Nanobody mutations against an Aeromonas sce7726 family protein

Target, an sce7726 family protein from Aeromonas: MDNAEDIKLLSLDFIPMAFDGVMMFEFPFLNGRRRADIICSNDKYLIAFEIKSDLDSLSTLQEQVDDYKRCFNSTYIICGEKHLQKIKSNKNIDAGIIFVKDKEFIILRQAKLRVRLDVRARLSMCELSFLKKLSSKRNKSDIIDDILAGNMTIRNVDALITKHISSRISSIYKLYLNQREQLNSYEKLMMLSLRRHVISII

Starting nanobody, numbered sequentially along the chain: EVQLVESGGGVVQPGGSLRLSCAASGFTISSYYMYWYRQAAGIERELIATISRRGTIYYVDSVKGRFTISRDNSENTMYLQMNSLRAEDTGLYYCARLDKGFQPRPYWGQGTLVTVSS

A model of the two together, with the target as the first chain:
Amino acid sequence: MDNAEDIKLLSLDFIPMAFDGVMMFEFPFLNGRRRADIICSNDKYLIAFEIKSDLDSLSTLQEQVDDYKRCFNSTYIICGEKHLQKIKSNKNIDAGIIFVKDKEFIILRQAKLRVRLDVRARLSMCELSFLKKLSSKRNKSDIIDDILAGNMTIRNVDALITKHISSRISSIYKLYLNQREQLNSYEKLMMLSLRRHVISII
Amino acid sequence: EVQLVESGGGVVQPGGSLRLSCAASGFTISSYYMYWYRQAAGIERELIATISRRGTIYYVDSVKGRFTISRDNSENTMYLQMNSLRAEDTGLYYCARLDKGFQPRPYWGQGTLVTVSS
């Protein structure tokens, strides 16, 4: 999708600066049932961004936003002219709005910052290797049950999840920053999409 | 200290014009997204216009073609030229700066009152 990919590429100059964080594309959550187009993180919070380009349908937008709100502290919809008024006028969509115009992003509505999230869903976003540091159970589902039944508070578990995801993203994002002037558009998209392909310096 | 001071409001007849000013101190306006909002009695503040750091401008439909946002970086001042004013434009007009971070909230000025009455 050319328009959505163009929006992702433009976001590299906007999101880290505006939100003062590190970012990644194509982040899976809810056991792969959803994939956030963009996330941004720091040590305390995760933000998700849903891109609705002019070529995209809005038919699933409400369900997507409801799912984002379980896992991310804030949710933004990034859209162009075609969808702006419909998204902006829909009072049931509880998300911030970022408008794309003239290759630039404009925050038109700020997202709420939520701190009470679905901690079970957030644990499912974590790699098994991280979860095994918190429990001796073998499979992911049993590990998550064990963590939630254990002695750590929900707030402490939630903070560990955020720090882990932020650290993982930060490692990849730093590699991107070191190489970005040597990367074409496709290589940037692939490197930041948490793919197994490590784009070597060519 | 960050401050935003709006001025230029007043009473005007329908069809008239006013120019609002937003003088900023404590920061450089070209380094931030800057906004004009208005608030009619009993209604929440509504966005009416914005200018990005690079000068990209957005207007809501109700003011498009009648209002012009601009800034003078040497004066650190943002403006709103309001033409063809209507009774529904009556309200308290605020400029705002959007802060960076995961909780980007506007810094508001005190507002300037615009009254459009026949």

All structures and binding effects described here were computed, not measured.

The first design combined p.Tyr58Met and p.Gly101Trp and scored far below the starting nanobody. In CDR2, Tyr58 had rested against target Leu84, Phe99 and Leu108 and hydrogen-bonded to Lys88, while Gly101 in CDR3 had bonded backbone to backbone with target Ala18. The variant could not be placed reliably, perhaps from losing the ring or crowding the backbone.

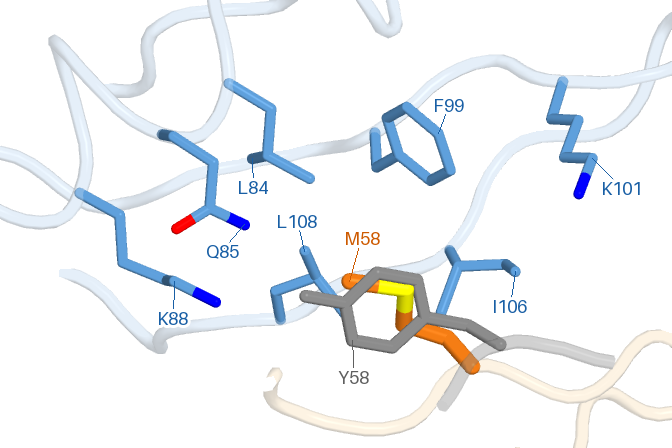
Binder p.Tyr58Met, old side chain gray and new orange, with target Leu84, Lys88, Phe99 and Leu108 in blue. Throughout, dashed lines are the polar contacts of just the one model drawn; the discussion ignores those that don't recur across predictions.

With p.Tyr33His, p.Phe102Ala and p.Gln103Leu, the nanobody was predicted to bind better and became the running best. His33 in CDR1 kept the hydrogen bond to the target Phe105 backbone but left Phe14. In CDR3, Ala102 retained only target Tyr45 from phenylalanine's broad footprint, and Leu103 still met target Leu113. Leucine may suit that hydrophobic neighbour better, though no mutation was isolated.

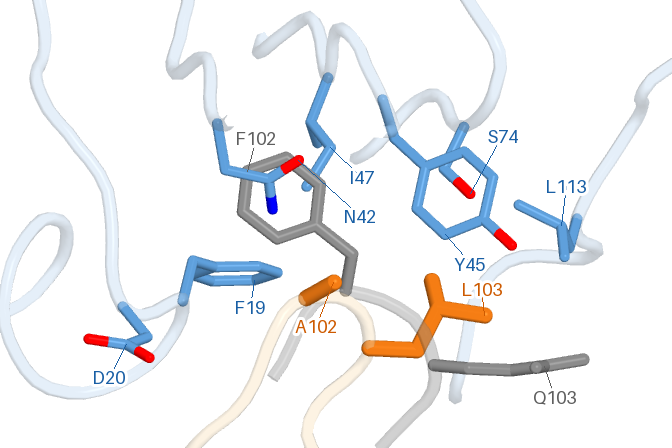
Binder p.Phe102Ala and p.Gln103Leu with target Tyr45, Ile47 and Leu113.

Adding p.Arg53Ile, p.Arg54His and p.Leu98Tyr made the modelled interaction much weaker. Arg54 had formed a salt bridge with target Glu104, whereas Arg53 and Leu98 had only grazed the target. No dependable complex emerged, so lost charge and added bulk remained guesses.

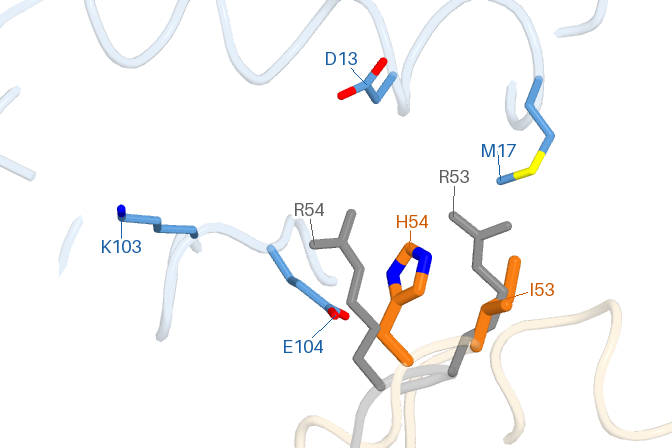
Binder p.Arg54His and p.Arg53Ile with target Met17 and Glu104.

On its own, p.Tyr58Phe lowered predicted affinity and left the binding geometry uncertain. Phenylalanine kept the ring but lacked the hydroxyl that had bonded to target Lys88, suggesting that this polar tip mattered.

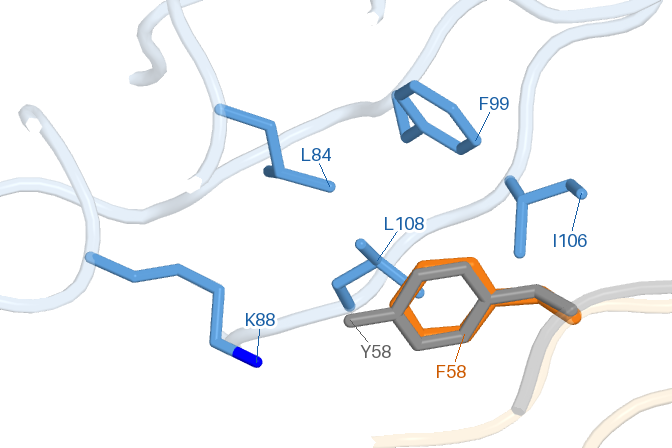
Binder p.Tyr58Phe with target Leu84, Lys88 and Phe99.

The single mutation p.Arg53Thr scored above the running best and was carried forward. Arginine had brushed target Met17, and threonine instead brushed Glu104. Such marginal contacts did not explain the gain.

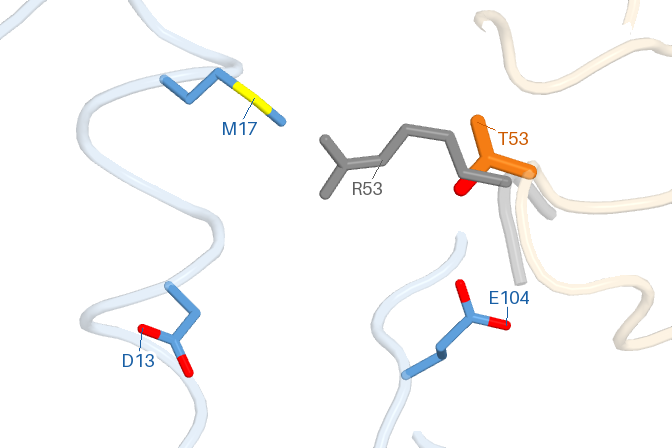
Binder p.Arg53Thr with target Asp13, Met17 and Glu104.

Next, p.Arg54Ala was predicted to bind worse. Alanine still lay against target Glu104 but could not form the salt bridge, which probably accounted for the decline.

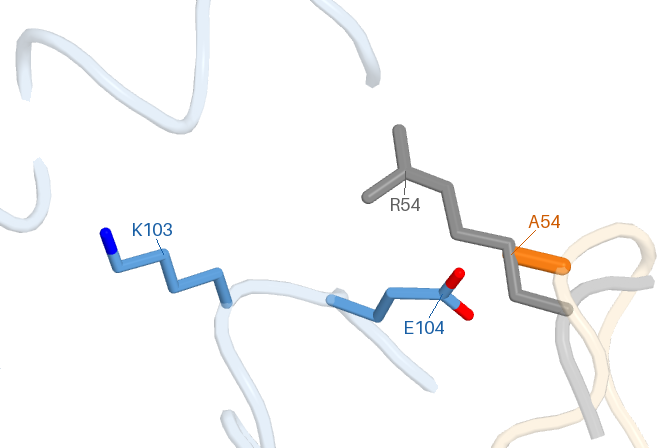
Binder p.Arg54Ala with target Lys103 and Glu104.

A design carrying p.Ser52His, p.Thr56Asp and p.Leu103Tyr scored far below the running best. Ser52 and Thr56 had both hydrogen-bonded to target Glu104, and Leu103 had touched target Leu113. Aspartate may have repelled the glutamate, or the rings may have fitted poorly, but there was no trustworthy structure to check.

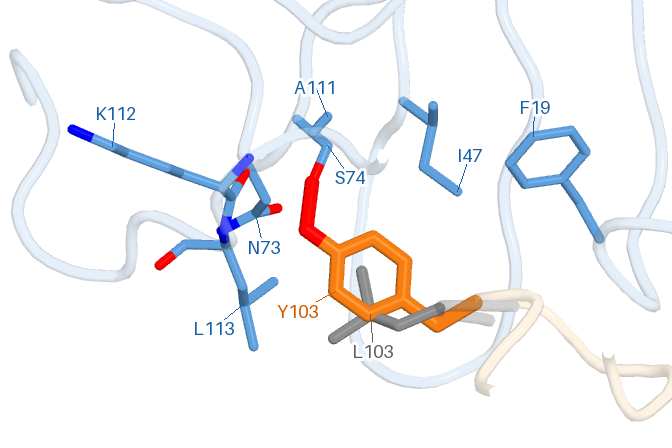
Binder p.Leu103Tyr with target Phe19, Ile47 and Leu113.

After p.Ser52Thr and p.Asp99Glu, predicted affinity was much higher, and both were kept. Thr52 preserved the hydrogen bond to target Glu104 and, with its extra methyl group, nestled against Glu104 and Ile106. Glu99 just reached target Ala18, where aspartate had made no lasting contact. Elsewhere, binder His33 gained contact with target Met17, and binder Lys100 met target Phe19 and bonded to the Pro16 backbone, so the loops may have settled more closely.

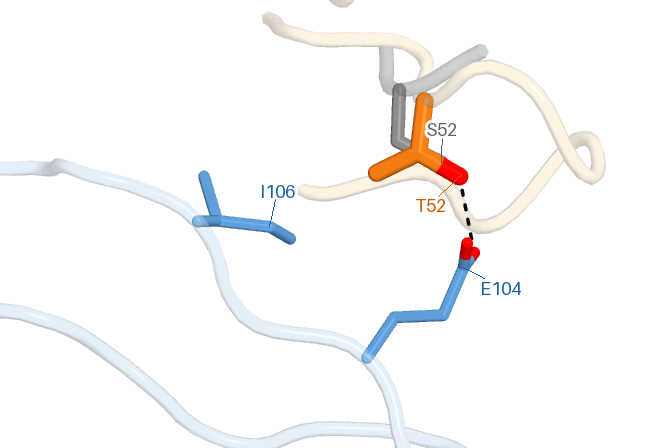
Binder p.Ser52Thr with target Glu104 and Ile106.

Together, p.Thr28Ala, p.Arg54Ala and p.Thr56Val left predicted affinity about unchanged and were not kept. Position 28 stayed clear of the target. Ala54 and Val56 touched target Glu104 without the former salt bridge and hydrogen bond, and binder Tyr35 lost its bond to the target Ile107 backbone. Since p.Arg54Ala alone had hurt earlier, valine's packing or the intervening mutations may have compensated.

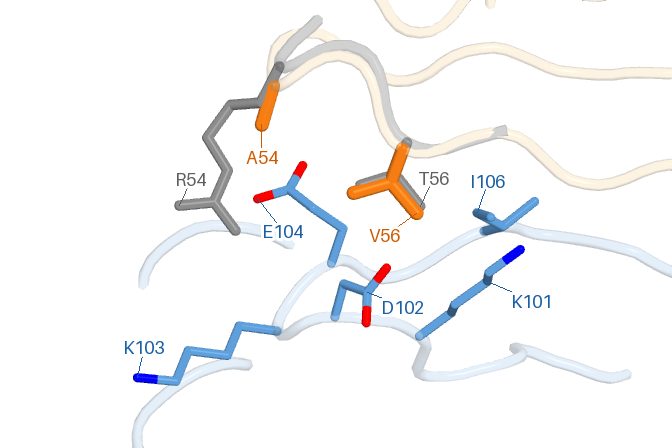
Binder p.Thr56Val and p.Arg54Ala with target Lys101, Asp102 and Glu104.

With p.Thr52Arg, p.Ala102Thr and p.Arg105Thr, the modelled interaction got weaker. Arg52 formed a salt bridge with target Glu104 and bonded to the Phe105 backbone, Thr102 added contact with target Leu113, and Thr105 remained peripheral. However, binder His33, Tyr35 and Thr56 lost their hydrogen bonds to the target, which may have outweighed the additions.

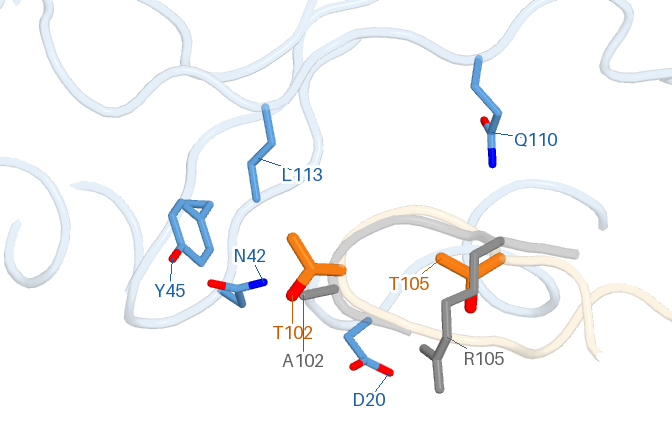
Binder p.Ala102Thr and p.Arg105Thr with target Tyr45, Gln110 and Leu113.

The combination of p.Arg54Lys, p.Thr56Val and p.Pro106Leu was predicted to bind better and became the running best. Lys54 and Val56 lay against target Glu104 without their predecessors' polar bonds, and Leu106 lost proline's faint contact with target Gln110. Meanwhile, the binder's Ala102 backbone gained a hydrogen bond to target Asn42, and its Leu103 reached target Tyr45. Better seating of CDR3 was a possible cause, attributable to no single mutation.

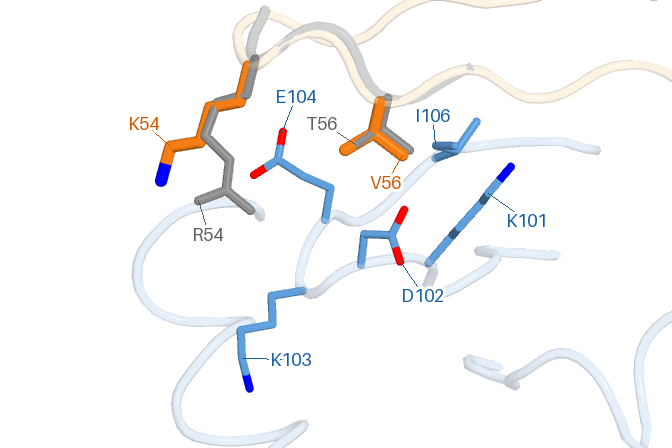
Binder p.Thr56Val and p.Arg54Lys with target Lys101, Asp102 and Glu104.

Introducing p.His33Arg, p.Lys100Phe and p.Pro104Tyr lowered predicted affinity sharply. Arg33 gained a salt bridge to target Glu104, but Phe100 lost lysine's bond to the target Pro16 backbone, and Tyr104 gave up proline's contacts with target Ala18 and Phe19. Binder Gly101 also lost its backbone bond to target Asp20, suggesting that CDR3 fitted this stretch less well.

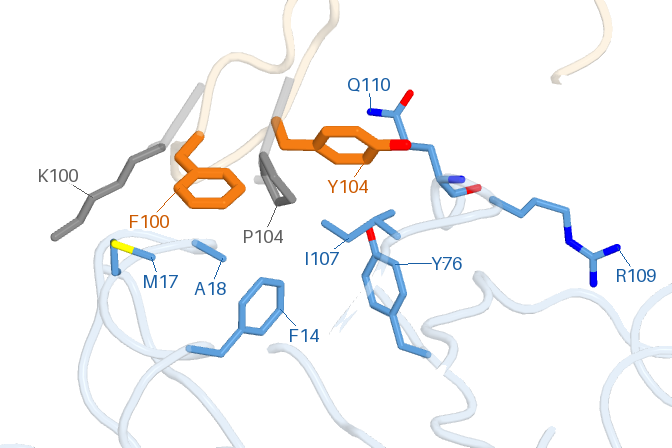
Binder p.Pro104Tyr and p.Lys100Phe with target Met17, Ala18, Ile107 and Gln110.

The design with p.Tyr35Arg, p.Leu98Asn and p.Leu103Ile scored far below the running best. Tyr35 had bonded to the target Ile107 backbone, Leu98 had skimmed a hydrophobic patch, and Leu103 had sat among target Tyr45, Ile47 and Leu113. Added polarity or altered branching may have disturbed these sites, but the new contacts could not be established.

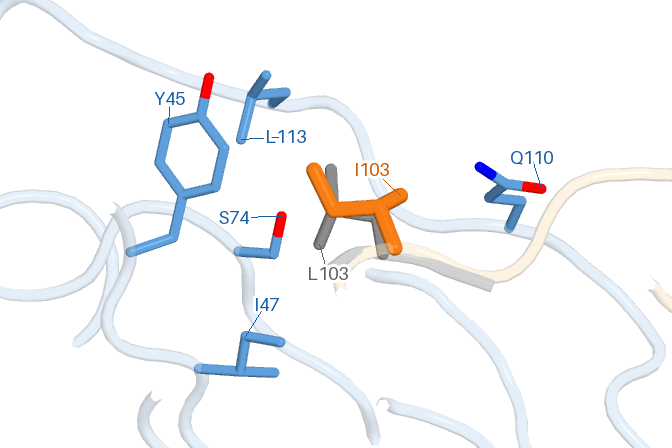
Binder p.Leu103Ile with target Tyr45, Ile47 and Leu113.

Under p.Val56Gln, p.Leu98Val and p.Leu106Ser, the modelled interaction became far weaker, with no convincing placement. Val56 had leaned on target Lys101, Asp102 and Glu104, while Leu106 had no stable partner. Every design replacing Leu98 had fared badly, hinting at a role beyond its light contacts, although it was never changed alone.

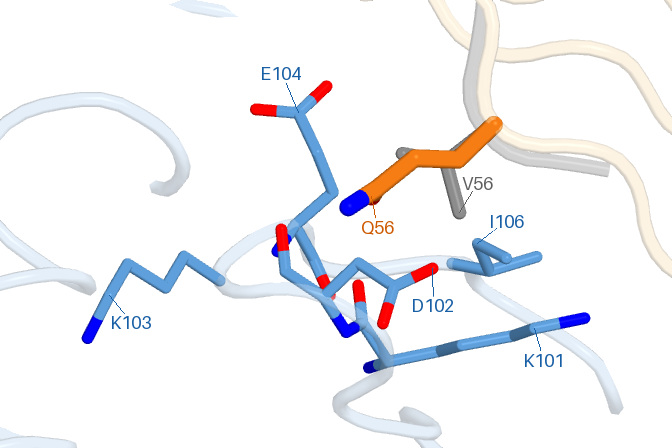
Binder p.Val56Gln, overlaid on the earlier design's pose, with target Lys101, Asp102 and Glu104.

The reversions p.His33Tyr and p.Glu99Asp scored about level with the running best and were not adopted. Tyr33 kept histidine's contacts and added target Phe14 and a hydrogen bond to Glu104, while Asp99 still grazed target Ala18. This hinted, without isolating it, that Thr52 had mattered more than Glu99 in their joint gain.

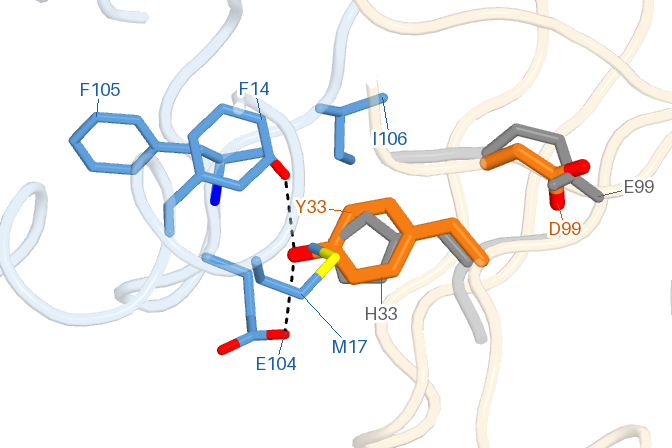
Binder p.His33Tyr and p.Glu99Asp with target Phe14, Met17, Glu104 and Phe105.

The best design overall carried p.Tyr33His, p.Ser52Thr, p.Arg53Thr, p.Arg54Lys, p.Thr56Val, p.Asp99Glu, p.Phe102Ala, p.Gln103Leu and p.Pro106Leu. It was predicted to bind far better than the start, through a confidently modelled interface.

Final nanobody: EVQLVESGGGVVQPGGSLRLSCAASGFTISSYHMYWYRQAAGIERELIATITTKGVIYYVDSVKGRFTISRDNSENTMYLQMNSLRAEDTGLYYCARLEKGALPRLYWGQGTLVTVSS

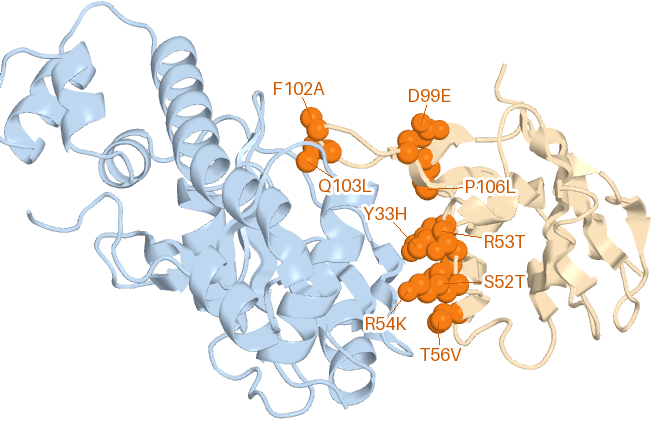
The final complex, target pale blue and binder pale orange, with side chains differing from the start as orange spheres.

The predictions favored a binder that hydrogen-bonded to the target's strand backbone at Phe105 and Ile107, using histidine or tyrosine at 33 and tyrosine at 35. In CDR2, they favored a small hydroxyl-bearing threonine at 52 beside target Glu104, threonine over arginine at 53, arginine or lysine at 54, compact valine or threonine at 56, and Tyr58 with its hydroxyl. A salt bridge to target Glu104 was neither required nor sufficient.

In CDR3, they favored Lys100, Gly101 and Pro104 along target residues 16 to 20, with small Ala102 and hydrophobic Leu103 near target Tyr45. They disfavored removing the Tyr58 hydroxyl and, on evidence from combined mutations only, placing large residues at 52, an acid at 56 or aromatic rings at 100, 101, 103 or 104, or replacing Tyr35 or Leu98.